Tuning a minibinder against an Ig-like domain from Parachela

The binder covers a surface made of a beta strand near the target's N-terminus, some neighbouring loops and a short helix near its C-terminus. The target is an Ig-like domain-containing protein from Parachela, and the 73-residue binder meets it mainly through helices 1 and 3. All structures and outcomes here come from computer prediction, with nothing measured at the bench.

Target: MSAPKFESNLSPKKSEVIEMSGARFLAKVSGNPKPKIQWFKNDEPLVIVDARHSKLHIIEESDGTVGLNFVESAADDDATYKCVATNEHGKAESQCDLMVEAMPEAMKAQFK

Starting binder: SMTEEEEFVEMMKKVLKKMVEQVKDIYGGSDPEDKEELHEIMREIEEADSVEELVEIGKRLLELDRKIARKQS

Modelled complex:
């Protein structure tokens, strides 16, 4: 039995991407019992309303790998993201920042 | 006018080159074929002279970006 621990913290700690391109953050979590994972965006619970159409995917693997995968970033993805791992023995957190640089509208129109 | 189009071409190049560098940084240690394609894309960006050329290059870059992202997820 052990409290949750980030064996590796969310990496990269900061990422800057241009709108429409991808971004990815990964961490490794240990703990026994296996921790429950919760994600936050700017200190509010991260909500993925329609997983079938979402460009943001939560990664959670049996080996303790957790993360976020942005297949196609948008301006409103610009935020601080926090992973909170919890079991009955404790709680651990890891945080990262995604900065999304806007693509000029005239250029973005070319790629529709 | 020619000045407006030239400015737009140069702006597109700047943005696309930055995007190439970001894809390299995000997916470092990626597949050698993907690294080679990114190098080719960078060369094509530098050589392009028209909006139409840069749009095609940009579509290739975005498609490659998504391919690499799906491999890593």

Each mutant is built on and compared with the baseline, the best design so far. Changes are always in the binder, and residues belong to the binder unless marked as the target's.

Variant V20I/D65E is predicted to bind about as well as the baseline. Position 20 has no steady target contact with either side chain. E65 keeps the aspartate's packing on target S21 and hydrogen bond to the target G22 backbone, and adds a hydrogen bond to that serine. Elsewhere, V51 reaches target Q110 while L62 loses target F111, so gains and losses may cancel. The starting design stays.

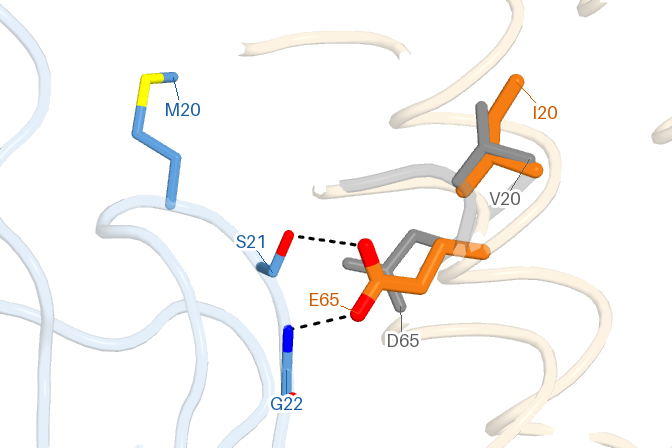
D65E/V20I near target M20, S21 and G22, with old side chains gray, new ones orange and target residues blue. In every panel, a dashed line is a polar contact in that particular model; some don't hold up in repeat predictions, and the text doesn't count them.

F8L/Q22F/V55A/R66M is worth a look, because it sharply impairs predicted binding. L8 trades target A106 and M107 for Q110, and A55 hardly reaches the target's helix. F22 still lies against the strand but cannot make the glutamine's hydrogen bonds to the backbone of target E16 and I18. M66 gives up the salt bridge to target E72. Any of these could contribute, and none is kept.

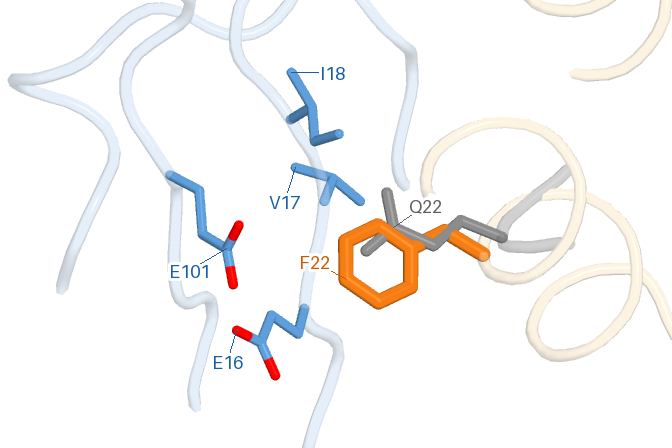
Q22F beside target E16, V17, I18 and E101.

Our model suggests that M19E greatly hinders recognition of the target. M19 packs on target I18 and M103, and the mutant has no reliable docked structure. The likely problem is that a carboxylate between greasy side chains loses its water with nothing to compensate. M19 stays.

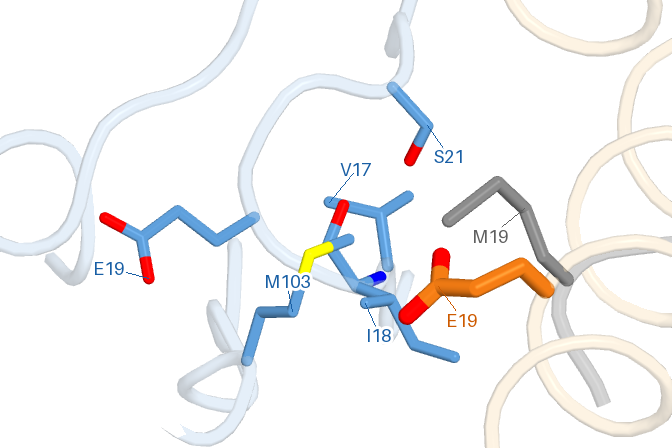
M19E laid onto the earlier pose, with target V17, I18, E19, S21 and M103.

The expected effect of F8V/V15M/Q22W/D65N on affinity is strongly detrimental. No trustworthy pose emerges, so only the old contacts can guide us. F8 and V15 both rest on target M107, while Q22 and D65 hydrogen bond to the target's backbone. Resizing the hydrophobic pair while altering both polar contacts may be too much, and the set is dropped.

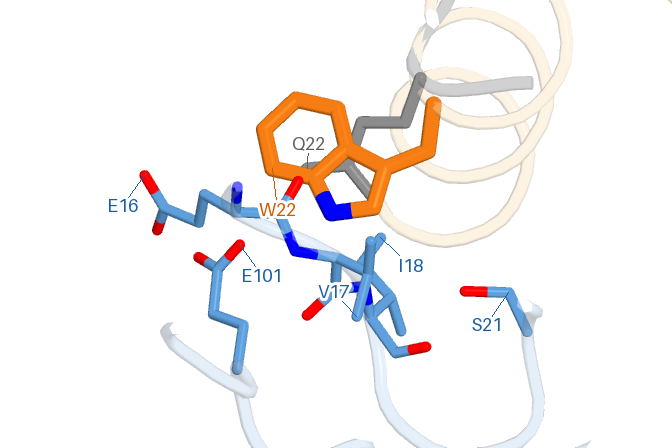
Q22W laid onto the earlier pose, with target E16, V17, I18, S21 and E101.

Variant L62F/Q72F behaves as an improved binder in the prediction. F62 keeps the leucine's contacts with target M20 and F111 and adds M103, plausibly because a larger ring fills this hydrophobic patch better. F72, in the binder's tail, loses a hydrogen bond to target R24 but still packs on it. Y27 also gains that arginine, and M12 and V51 pick up target F111 and Q110 respectively. Both changes enter the baseline, with their separate shares unknown.

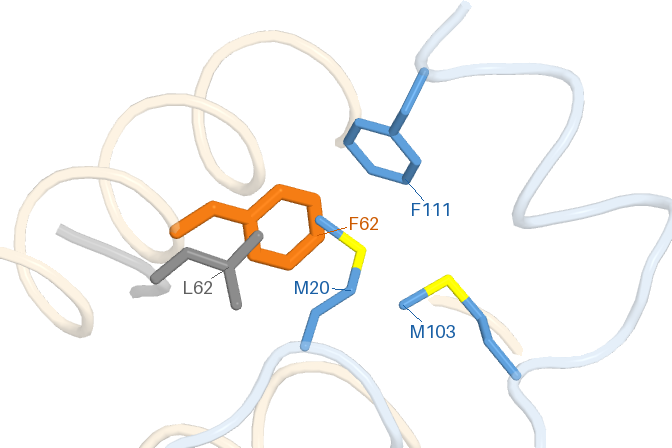
L62F among target M20, M103 and F111.

F72S is worth a look, as it weakens predicted binding. Serine still touches target R24, but Y27 loses that residue and S73 loses its packing and hydrogen bond with target H57. A broad ring probably lies along an arginine better than a small hydroxyl does, and may steady the tail. F72 stays.

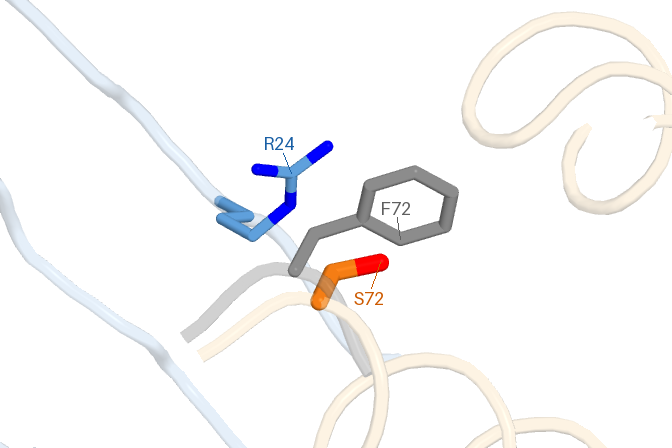
F72S at target R24, with the old binder laid onto the new pose.

The model suggests that I26T leaves recognition essentially unchanged. Threonine packs on target A23 and R24 as isoleucine does, although a hydrogen bond from the binder's backbone to that arginine disappears. A smaller, more polar branched residue seems tolerable here, but it gains nothing and I26 remains.

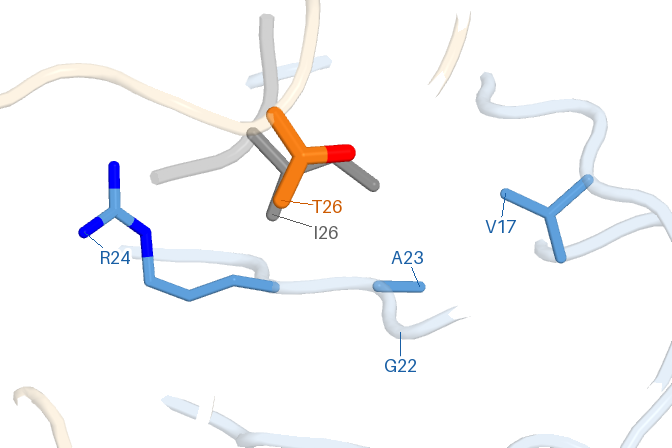
I26T beside target V17, G22, A23 and R24.

For M12V/R70L, the computed effect on affinity is a large loss. V12 still touches target M107 and F111, and L70 still touches target V71. The lost contacts lie elsewhere: M19 comes off target I18 and M103, and V55 off target F111. The shorter, branched valine may seat helix 1 differently, but leucine's part cannot be separated out. Neither change is kept.

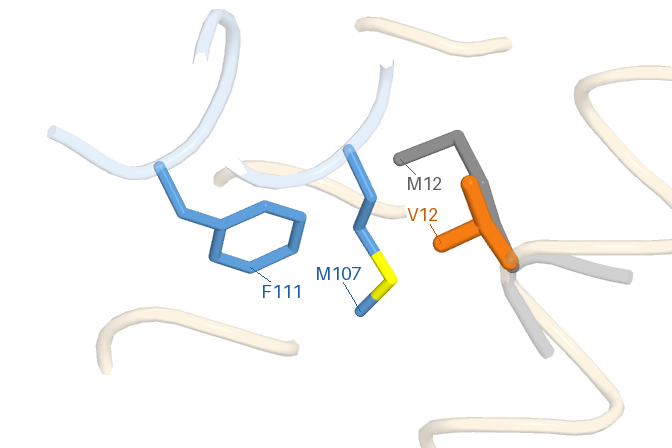
M12V against target M107 and F111.

Variant V20I, this time alone, is predicted to be a better binder. Isoleucine makes no steady target contact, while M19 loses target M103 and D65 loses its packing on target S21, so the contacts don't explain the gain. An effect within the binder is possible, though the same change brought no net benefit alongside D65E on the starting design. I20 joins the baseline.

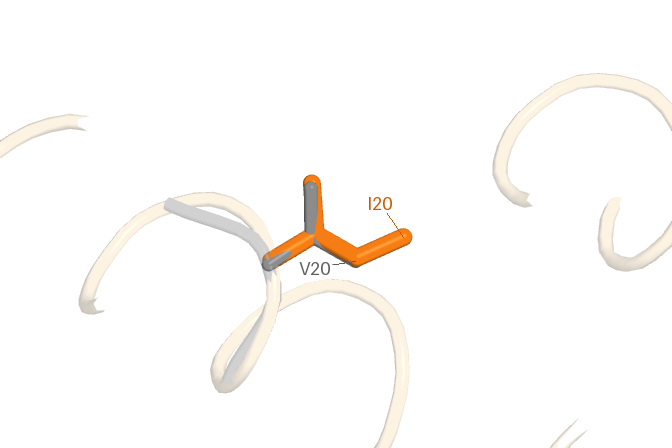
V20I, with no target residue close enough to be drawn.

M12K/V15I/L16I/V51H deserves a look because predicted binding falls steeply. The model cannot place this mutant with confidence. In the baseline, M12, V15 and L16 all meet target M107, and V51 sits on target Q110. Putting a charge into that hydrophobic cluster while reshaping its neighbours is a plausible cause. The baseline holds.

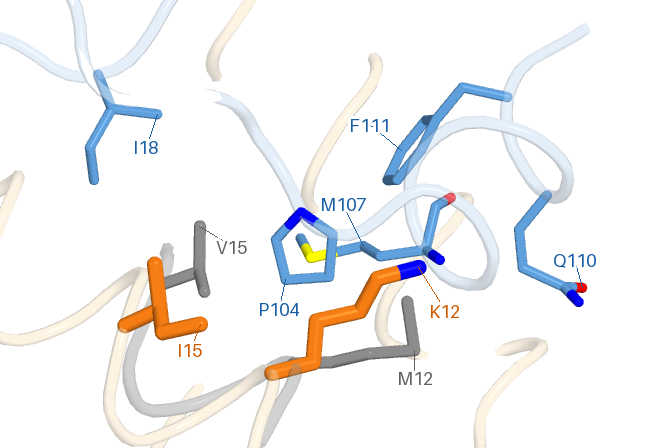
V15I and M12K laid onto the earlier pose, with target I18, P104, M107, Q110 and F111.

Our model suggests that K18N/R70L severely hinders recognition. K18 runs along target I18 and forms a salt bridge with target E101, whereas the short, neutral asparagine makes no steady contact. F8, V15 and M19 each lose some packing, though M19 gains target S21. L70 stays on target V71. The missing salt bridge is an attractive explanation, but R70L has now appeared in two large losses and may share the blame. Both changes are discarded.

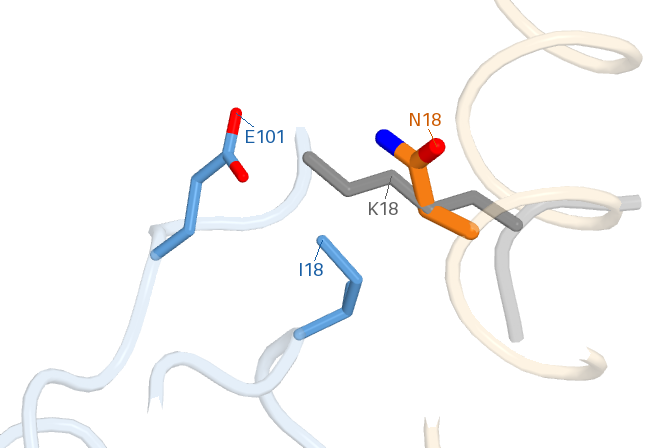
K18N near target I18 and E101.

The expected effect of M11E/K18R on affinity is detrimental. R18 preserves both the packing on target I18 and the salt bridge to target E101. E11 loses the methionine's contacts with target P104 and M107, and K59 comes off target F111. That makes the new acid beside a nonpolar patch the likelier cause, although it is not tested alone. The pair is not kept.

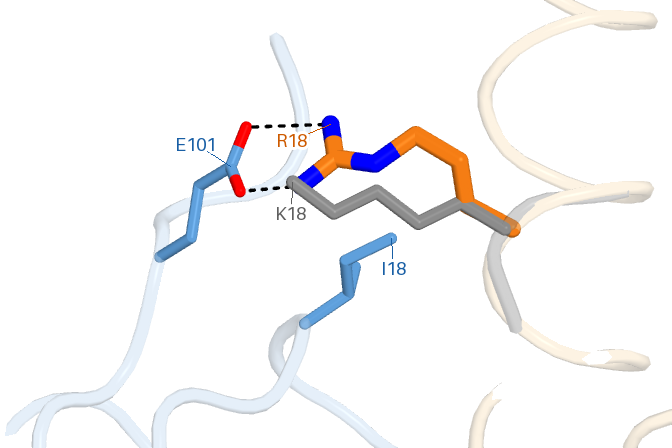
K18R with target I18 and E101.

Variant V15L/Q22M is modelled as a badly compromised binder, with no dependable pose. V15 normally fits among target I18, P104 and M107, where leucine may be too long. Methionine cannot reproduce the hydrogen bonds from Q22 to the backbone of target E16 and I18. Either could matter, and the baseline stands.

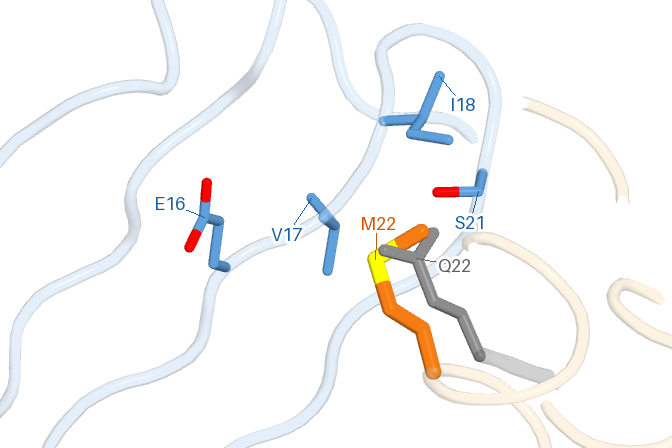
Q22M beside target E16, V17, I18 and S21.

M11T/K18R/K59Y/A69V is worth a look, because it improves predicted binding. Y59 packs on target F111, as the lysine does, and adds a hydrogen bond to the target K112 backbone, a combination that suits a ring tipped with a hydroxyl. V69 trades the alanine's backbone hydrogen bond to target N69 and packing on target V71 for packing on target G22, A23 and R24. R18 keeps the salt bridge, and T11 only grazes target P104, so close packing at 11 seems dispensable here. Nearby, Y27 gains target P12 and Q22 loses its bond to the target E16 backbone. No single change can claim the credit, and all four enter the baseline.

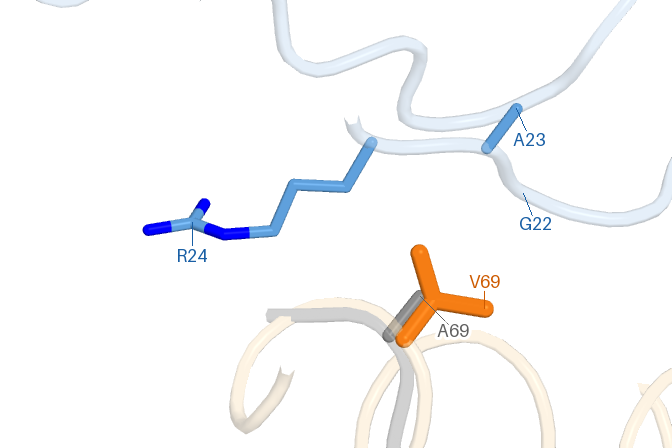
A69V against target G22, A23 and R24, with the old binder laid onto the new pose.

The model suggests that M12K/L16H greatly hinders recognition, and it finds no convincing way to dock the mutant. Both original residues pack on target M107, and M12 also meets target F111. Charged or polar replacements probably suit those surfaces poorly, in line with the earlier mutant containing M12K. Neither is carried forward.

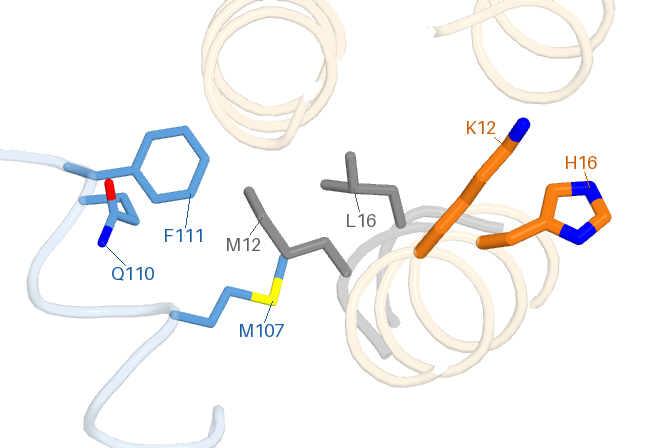
M12K/L16H laid onto the earlier pose, with target M107, Q110 and F111.

The computed effect of F8L on affinity is strongly detrimental. Leucine touches the same target residues, A106, M107 and Q110, but presumably covers them less fully than the ring. At the far end of the interface, Y27 loses target P12 and F72 trades target S11 and P12 for L26, hinting that the binder sits differently. Touching the same partners does not guarantee the same fit, and F8 stays.

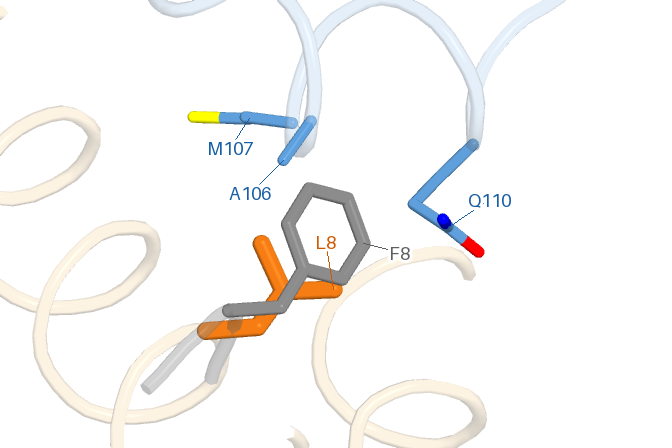
F8L against target A106, M107 and Q110.

Variant L16M is predicted to be equivalent to the baseline. Methionine packs on target M107 just as leucine does, so this spot appears to accept either hydrophobic side chain. R66 loses its salt bridge to target E72 with no clear net cost. L16 is retained.

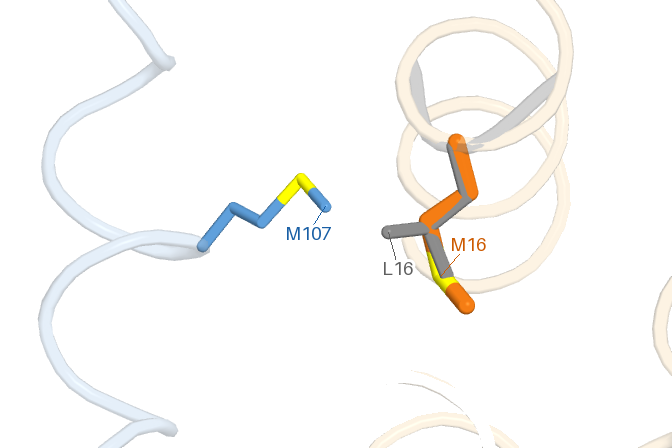
L16M against target M107.

D65Q is worth a look, since it impairs predicted binding. Glutamine still packs on target S21, but its hydrogen bond goes to the backbone of target M20 in place of G22. Q22 gains hydrogen bonds, while Y27 loses its hold on target P12 and S15. The earlier glutamate is about as long and keeps the original backbone bond, so the acidic group may matter more than length. D65 stays.

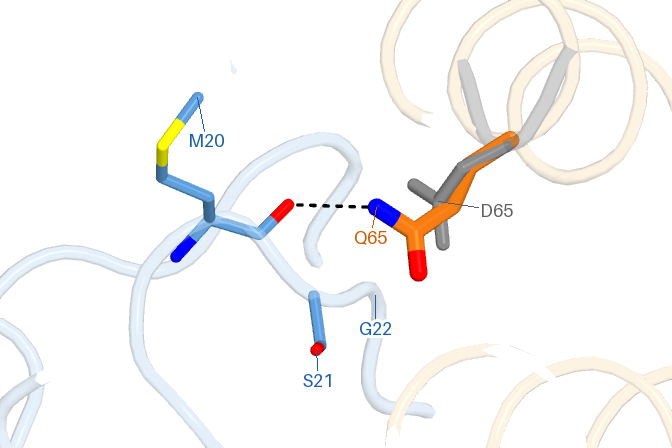
D65Q beside target M20, S21 and G22, with the old binder laid onto the new pose.

Our model suggests that Y27W/G58M/Y59K/R70T severely hinders recognition. Y27 packs on target P12, A23 and R24 and hydrogen bonds to target S15 and the R24 backbone, whereas W27 has no steady contact. K59 gives up the tyrosine's contacts with target F111 and K112. M58 adds packing on target M107, Q110 and F111, but the pose shifts and F8, M12 and M19 all lose contacts, so its bulk may pry the partners apart. T70 removes a positive charge near target R24, yet any benefit is outweighed. None of these is kept.

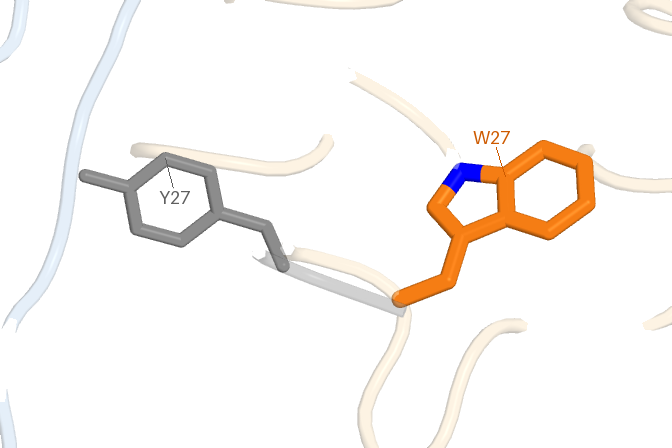
Y27W with the old binder laid onto the new pose and no target residue close enough to be drawn.

The best design overall carries M11T/K18R/V20I/K59Y/L62F/A69V/Q72F. It is predicted to bind far better than the start, with a confidently modelled interface.

Final binder: SMTEEEEFVETMKKVLKRMIEQVKDIYGGSDPEDKEELHEIMREIEEADSVEELVEIGYRLFELDRKIVRKFS

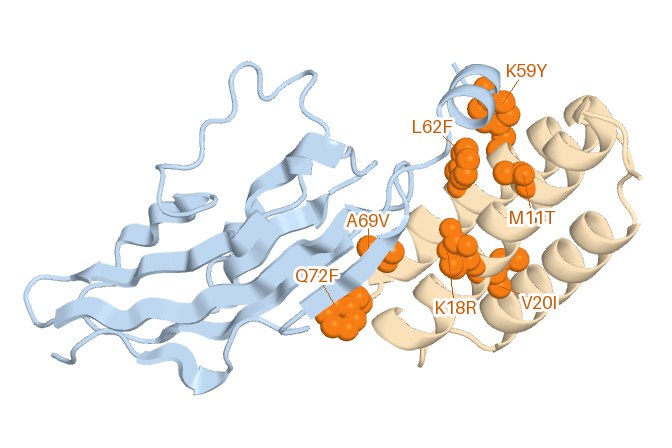
The final complex, with the target pale blue, the binder pale orange and side chains that differ from the start as orange spheres.

For this target, the predictions favor a well-fitted hydrophobic face against its I18, M20, M107 and F111. On the binder, that means phenylalanine at 8 and methionine at 19, the best-supported choices because each is tested alone, plus leucine or methionine at 16. Grouped changes also point to M12, V15 and aromatic rings at 59 and 62. Isoleucine at 20 is favored for reasons the contacts leave open.

Around that face, the predictions favor a long positive side chain at binder position 18 for target E101, glutamine at 22 for the strand's backbone, and an acid at 65 for the loop at target S21 and G22. Target R24 and its neighbours are covered by the binder's Y27, V69 and F72, with phenylalanine preferred to serine at 72. Avoid charges in the hydrophobic face and a smaller side chain at 8. On the weaker evidence of combined changes, also be wary of a larger residue at 15 or 58, a hydrophobic one at 22 and leucine at 70.